Interviewer: The target is a bacterial addiction module antidote protein of the HigA family: MHKPSHPGAILREDVLKPLDMTVTEFAKKLKISRQVLSGILNEKIGISPTMALKLAKALDTSAGSWLNMQIAYDLWQAKQTVNVDDVEVINKIKAA

The starting antibody Fv, numbered sequentially along each chain, is: VH: QVQLQESGPGLVKPSETLSLTCTVSGFSLRSNALHWVRQAPGKGLEWLGVIYSSGTPVYNTPFTSRLTISVDTSKNQFSLKLSSVTAADTAVYYCARVYLFRLPHWGQGTLVTVSS VL: EIVLTQSPDFQSVTPKEKVTITCRASQSVFDFLHWYQQKPDQSPKLLIKHANRLESGIPSRFSGSGSGTDFTLTINSLEAEDAATYYCQQSSGSPLTFGQGTKLEIK

A model of the two together, with the target as the first chain:
């Protein structure tokens, strides 16, 4: 599976760049701190449900899409470090 | 009011360079991404590339060696050059402005025929 | 590259019928899928944004549904002016891609 995009990359490339909008201006429109927005745009923090609702309103999208992007990114990251080899398949038939 | 208009020669010879301009108004060239899309006669839409506000283009993979997209802010123009053309490059060429993930504004298109 | 496959390629339809066109993506595009109408000798026109949201000025007989990989454009009570080719387009990944198109003709 390819590394999925962090939602912050979509916001940089498809919102800020095309609209020539500053981080400060976008943060004001979203009613959030500039620091929180900068963290998202630099891919340091993820999209919360509250943030997804604000983005959906501001950008005329669904809120679920932002959350689904975040989940895809988080799962990919977990796959890079989490080892599940010791987790057994529940339907395994016992050896007599 | 957002307006886009493609222009360029209607006929280009094989192996030569196709050169088009998109003249725009009603939005800032420095703050907008512009897409180029083409459509061969009787065929579907094919995305060629985009130029971002930074002046950085991104090209569709098959075109990376032949395609150049650029912007001239002093003339309110975006340009497309496609080198080494063949009959397969005959198409209507559109420029389109992206807004919030969509392409709501398109030029009328200009037909370019590649023929000897 | 994300491939969008539309079905059907062509459909001959009767006025006032309900028409359904599908678009299947090769990987999830979430709801970053948009529908365009193109009449002969015209540029494409945005109809539906983000799977199910009508663009301003588009008649309510048009609707969209779906998310992830499977999407549907529906025309409830087709009108003669709806004869056109319809395209889906995704904006979830680079490059931006279009479906191959679905041409509707009036019987």
């Amino acid at each position: 599976m390819h590394k999925p995009s962090h939602p912050g990359a979509i916001l940089r490339e498809d919102v800020l760049k095309p609209l020539d909008m500053t981080v400060t201006e976008f943060a004001k429109k979203l009613k959030i701190s500039r620091q929180v927005l900068s963290g998202i745009l630099n891919e340091k923090i993820g999209i919360s449900p509250t943030m997804a609702l604000k983005l959906a309103k501001a950008l005329d999208t669904s809120a679920g899409s932002w959350l689904n992007m975040q989940i895809a990114y988080d799962l990919w990251q977990a796959k890079q470090t989490v080892n599940v080899d010791d987790v057994e398949v529940i339907n395994k038939i016992k050896a007599a | 009011q957002v307006q886009l208009q493609e222009s360029g020669p209607g006929l280009v010879k094989p192996s030569e360079t196709l050169s088009l301009t998109c003249t725009v108004s009603g939005f800032s060239l420095r703050s907008n991404a512009l897409h180029w899309v083409r459509q061969a006669p009787g065929k579907g839409l094919e995305w060629l590339g985009v130029i971002y506000s930074s002046g950085t283009p991104v090209y569709n993979t098959p075109f990376t060696s032949r395609l150049t997209i650029s912007v001239d802010t002093s003339k309110n123009q975006f340009s497309l050059k496609l080198s080494s053309v063949t009959a397969a490059d005959t198409a209507v060429y559109y420029c389109a402005r992206v807004y919030l993930f969509r392409l709501p504004h398109w030029g009328q298109g200009t037909l370019v025929t590649v023929s000897s | 590259e994300i491939v969008l496959t539309q079905s059907p390629d062509f459909q001959s339809v009767t006025p006032k019928e309900k028409v359904t066109i599908t678009c299947r993506a090769s990987q999830s595009v979430f709801d970053f899928l948009h529908w365009y109408q193109q009449k002969p000798d015209q540029s494409p026109k945005l109809l539906i944004k983000h799977a199910n949201r009508l663009e301003s000025g588009i008649p309510s007989r048009f609707s969209g549904s779906g998310s992830g990989t499977d999407f549907t454009l529906t025309i409830n009570s087709l009108e003669a002016e709806d004869a056109a080719t319809y395209y889906c387009q995704q904006s979830s990944g680079s490059p931006l891609t279009f479906g191959q198109g679905t041409k509707l003709e009036i019987k």

Designer: All structures and binding changes here are computed predictions, not laboratory measurements.

Interviewer: Does VL F30L undermine what the starting design already does well?

Designer: Yes, predicted binding falls sharply. In CDR-L1, the phenylalanine rests against N68 and M69 on a target helix. With leucine, the complex cannot be placed reliably, so I can only infer that the broad ring matters. The start remains our reference, the best design so far.

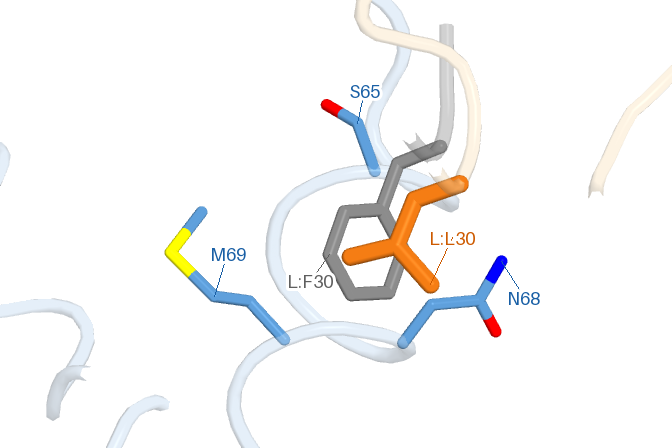
VL F30L near target S65, N68 and M69, with the old side chain gray, the new one orange and target residues blue. Each close-up shows one of several predicted models, with close polar atoms joined by dashes; the text follows the consensus of the predictions, so the two can differ.

Interviewer: Pick the word for VL F30W with VL F32V: stronger or weaker?

Designer: Neither; predicted binding is about equal, and the reference stays. The pose shifts, with tryptophan meeting target L67 and I71 instead of N68 and M69. Valine keeps target S65 but loses W66 and M69. VH F101 leaves target I10 and D14, while VH Y99 gains a hydrogen bond to that aspartate's backbone. Gains may offset losses.

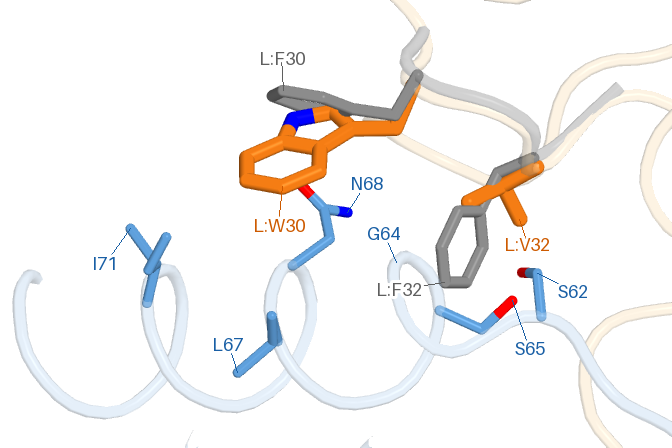
VL F30W and F32V near target S62, G64, S65, L67, N68 and I71, with the old binder overlaid on the new pose.

Interviewer: Should I expect VL S92Y to boost binding?

Designer: Yes, a boost is predicted. The CDR-L3 serine only grazes target I10, whereas tyrosine lies against target M69 and hydrogen-bonds to the backbone of S5. VH L100 also gains contact with target L59. Tyrosine probably helps by offering both a ring for the methionine and a far-reaching hydroxyl. This becomes the reference.

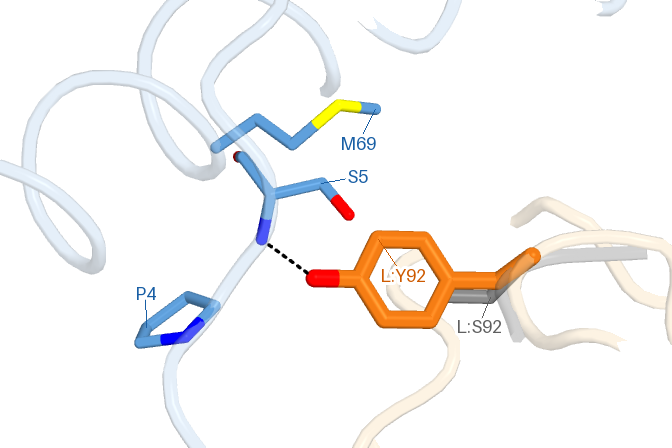
VL S92Y with target P4, S5 and M69.

Interviewer: Tell me what VH V98R does to affinity.

Designer: It raises predicted affinity. Valine, in CDR-H3, hardly reaches target P18. Arginine lies along target D14 and forms a salt bridge with it, which seems to outweigh VL R53 losing its contacts with target T61. The change carries forward.

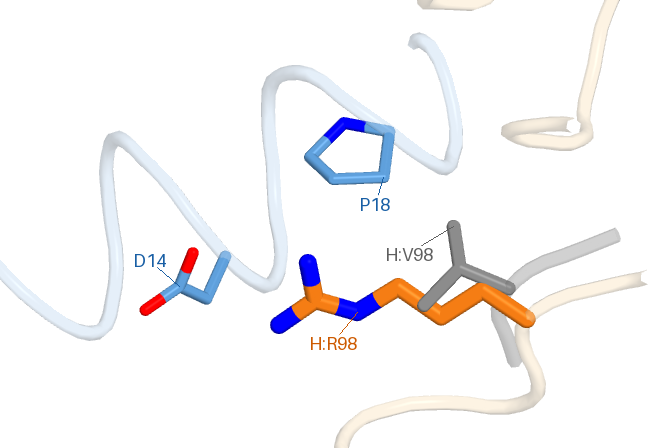
VH V98R with target D14 and P18.

Interviewer: Does VH S31M do anything to binding at all?

Designer: Not really, it's neutral in the prediction. This CDR-H1 serine brushes target P18 and L19. Methionine settles against L19, but the added hydrophobic contact brings no evident benefit, so the reference keeps serine.

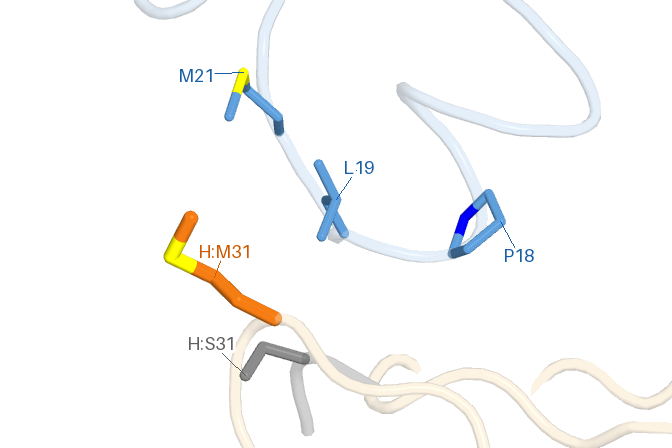
VH S31M with target P18, L19 and M21.

Interviewer: Does VH S31F with VL F32T undermine what the reference does well?

Designer: Yes, modelled binding is far weaker. Threonine hydrogen-bonds to target S65, giving up the old ring's contacts with W66 and M69. The new phenylalanine meets target K17 and P18, the antibody repositions, and VH F101 loses target I10, D14 and V15. Lost hydrophobic packing is a plausible cause, though neither change can be blamed alone. Both are dropped.

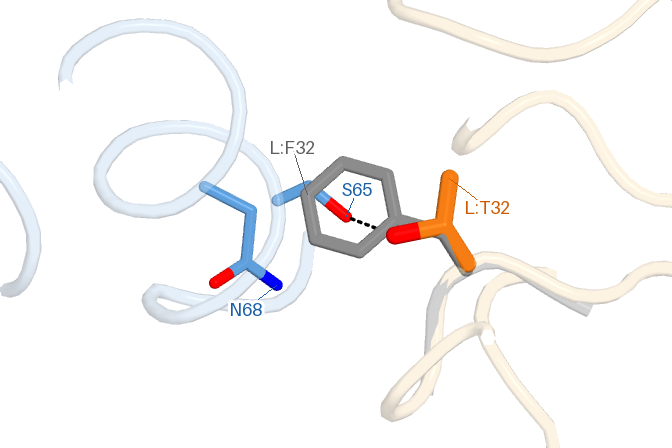
VL F32T near target S65 and N68, with the old binder overlaid on the new pose.

Interviewer: Which word fits VL F30V, stronger or weaker?

Designer: Weaker, by a large predicted margin. The reference's phenylalanine covers target N68, M69 and A72, while valine only skims S65 and N68. It appears too short to span that helix face, and contacts gained elsewhere don't compensate. Phenylalanine stays.

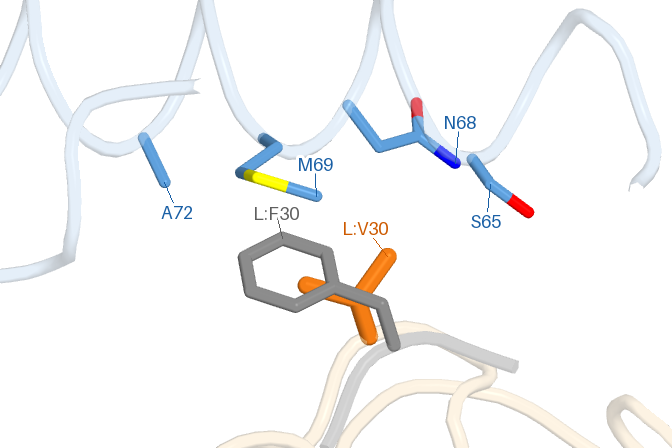
VL F30V with target S65, N68, M69 and A72.

Interviewer: Should I expect a boost from VL F30Q?

Designer: No, expect a decline, though a smaller one than predicted for valine. Glutamine still lies against target N68 and M69 but loses A72. Its length and flat amide may partly imitate the ring. The reference is unchanged.

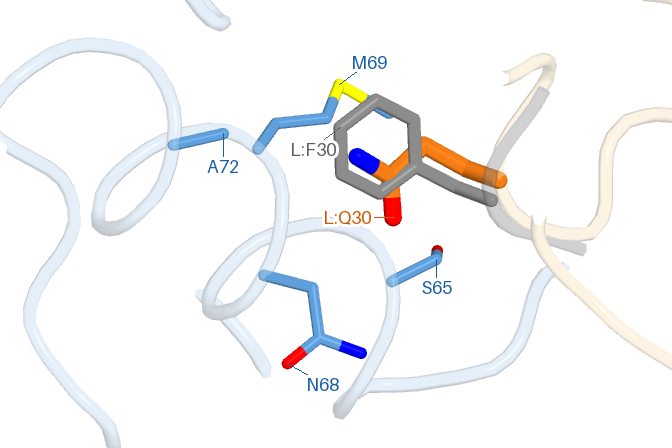
VL F30Q with target S65, N68, M69 and A72.

Interviewer: Tell me how VH Y52V affects affinity.

Designer: It leaves computed affinity about where it was. Either side chain at this CDR-H2 position sits against target P18, suggesting that a small hydrophobic surface is enough for the proline. The reference retains tyrosine.

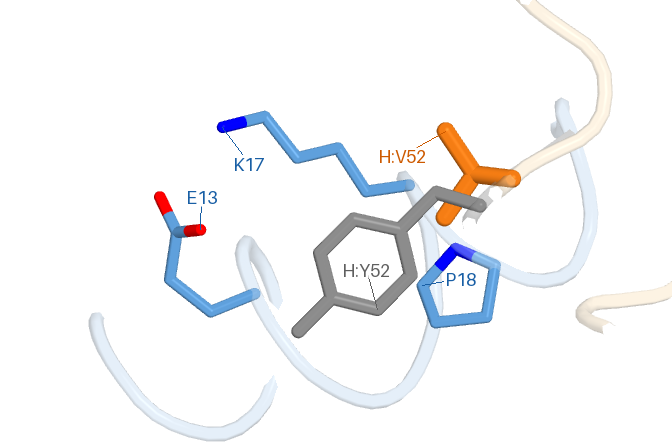
VH Y52V with target E13, K17 and P18.

Interviewer: Do VH S31G and VH V58K together do anything to binding?

Designer: Yes, they are predicted to strengthen it, and both enter the reference. Glycine lightly touches target P18 and L19, as serine does, plus D20. At VH position 58, in CDR-H2, neither residue makes a lasting target contact. VH R98 gains a hydrogen bond to the backbone of target D14, so the effect may be indirect. The changed residues' own contacts don't explain it, and neither earns sole credit.

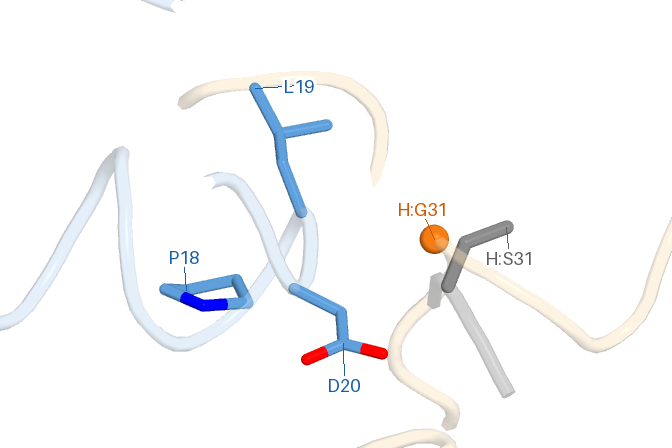
VH S31G with target P18, L19 and D20.

Interviewer: Does VH R30K undermine the reference?

Designer: No, its predicted binding keeps pace. The CDR-H1 arginine makes only glancing contact with target D20, and lysine has no consistent partner, so there seems little to lose. Arginine stays.

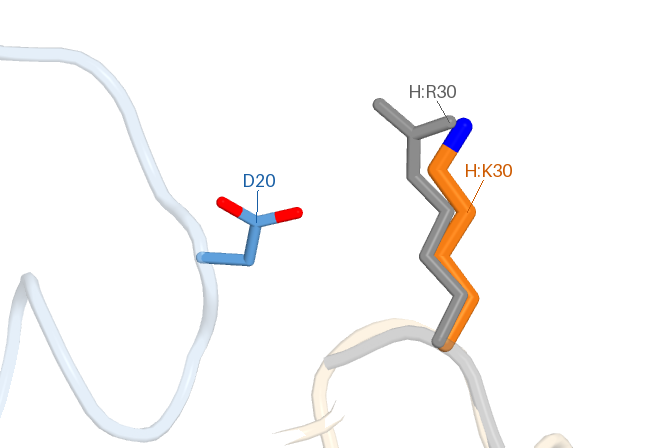
VH R30K with target D20.

Interviewer: Stronger or weaker for VL D31E with VL S91R?

Designer: Much weaker, by prediction. In CDR-L1, glutamate keeps aspartate's hydrogen bond to target S62 and adds one to S65. In CDR-L3, arginine turns a faint contact with target D14 into a salt bridge. However, VH R98 and VL R53 lose their hydrogen bonds to the backbones of target D14 and D60, respectively, and VH F101 loses target V15. A second arginine may compete for D14, but the pair doesn't isolate that. Neither change is kept.

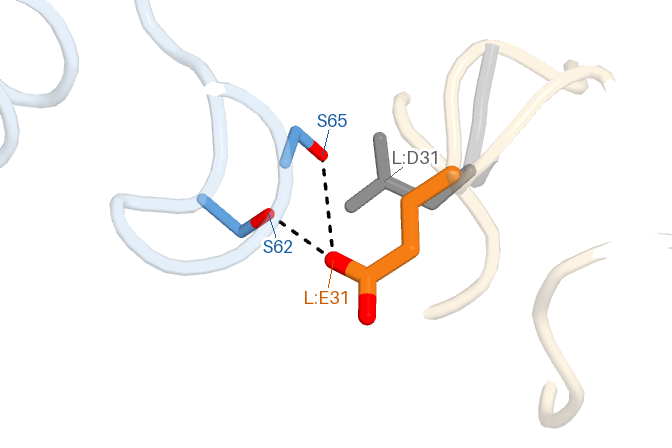
VL D31E with target S62 and S65.

Interviewer: Should I expect VL Q27D to improve binding?

Designer: No, expect no real change. The CDR-L1 glutamine leans on target H2, near the N-terminus, while the shorter aspartate scarcely reaches it. That contact seems to contribute little, and the reference stands.

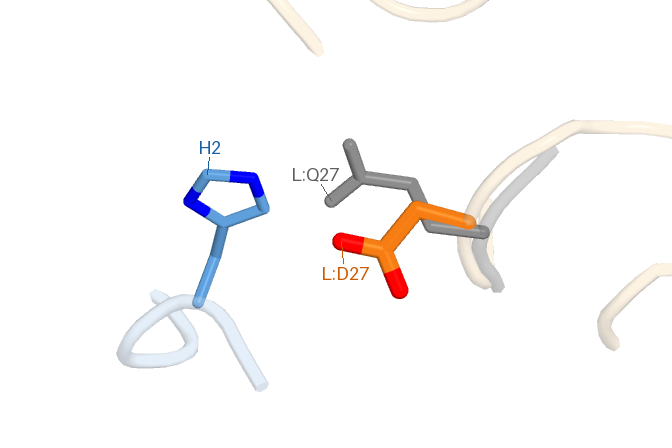
VL Q27D with target H2.

Interviewer: Tell me what VH G31K does to affinity.

Designer: Predicted affinity stays about the same. Lysine keeps the light contacts with target P18, L19 and D20 and also brushes E25, without a salt bridge. Glycine remains in the reference, though it doesn't appear essential.

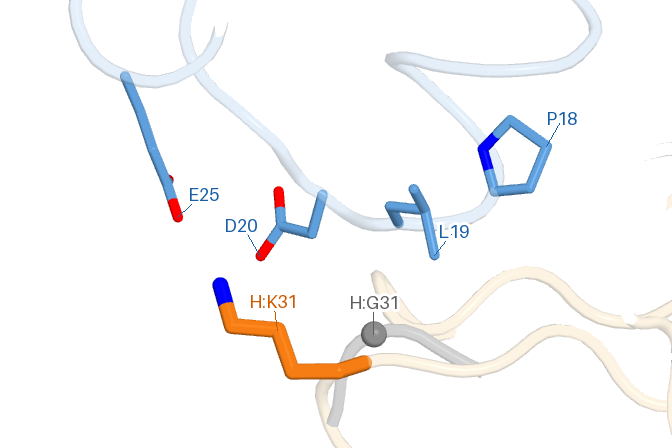
VH G31K with target P18, L19, D20 and E25.

Interviewer: Does VL Q27Y affect binding at all?

Designer: Not really, the prediction is neutral. Tyrosine preserves glutamine's packing against target H2 and adds a hydrogen bond to it. Perhaps the chain end is too mobile or exposed to reward that. Glutamine stays.

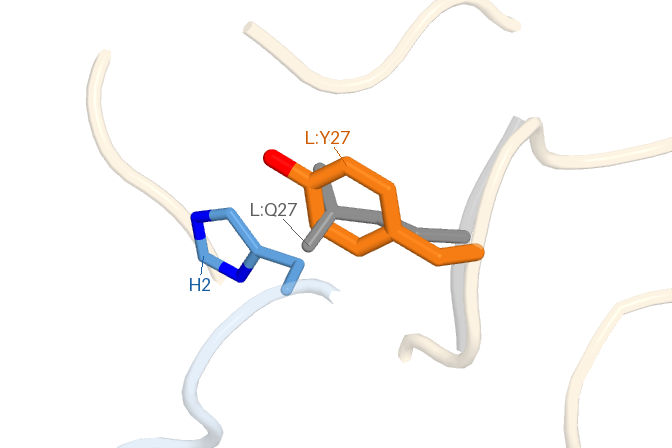
VL Q27Y with target H2.

Interviewer: Which design is best overall?

Designer: The one carrying VL S92Y with VH V98R, S31G and V58K, which is predicted to bind far better than the start, with a confidently modelled interface: VH: QVQLQESGPGLVKPSETLSLTCTVSGFSLRGNALHWVRQAPGKGLEWLGVIYSSGTPKYNTPFTSRLTISVDTSKNQFSLKLSSVTAADTAVYYCARRYLFRLPHWGQGTLVTVSS VL: EIVLTQSPDFQSVTPKEKVTITCRASQSVFDFLHWYQQKPDQSPKLLIKHANRLESGIPSRFSGSGSGTDFTLTINSLEAEDAATYYCQQSYGSPLTFGQGTKLEIK

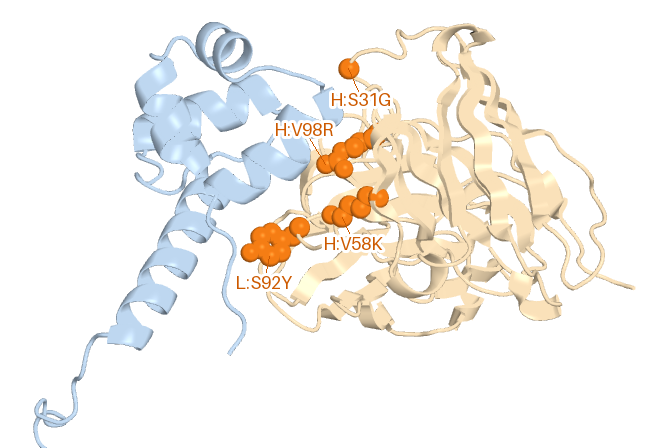
The whole final complex, with the target pale blue, the binder pale orange and side chains that differ from the start as orange spheres.

Interviewer: So what does this target want from a binder?

Designer: The predictions favor aromatic rings around target M69. VL F30 also covers target N68 and A72, VL F32 meets W66, and VL Y92 reaches I10 and the S5 backbone. Another ring, VH F101, lies against target D14, V15, T61 and W66.

They also favor positive charge at the target's aspartates: VH R98 at D14, and VH R102, VL K49 and VL R53 at D60. The roles of that trio and VH F101 rest on modelled contacts alone. VL D31 adds a hydrogen bond to target S62.

VH positions 30, 31 and 52 and VL position 27 tolerate the single changes tried, while VH G31 and K58 are favored as a pair. The predictions argue against smaller, nonaromatic residues at VL 30, against VL F32T with VH S31F, and against VL D31E with VL S91R. New contacts seem to help most when they leave the central packing and hydrogen bonds largely in place.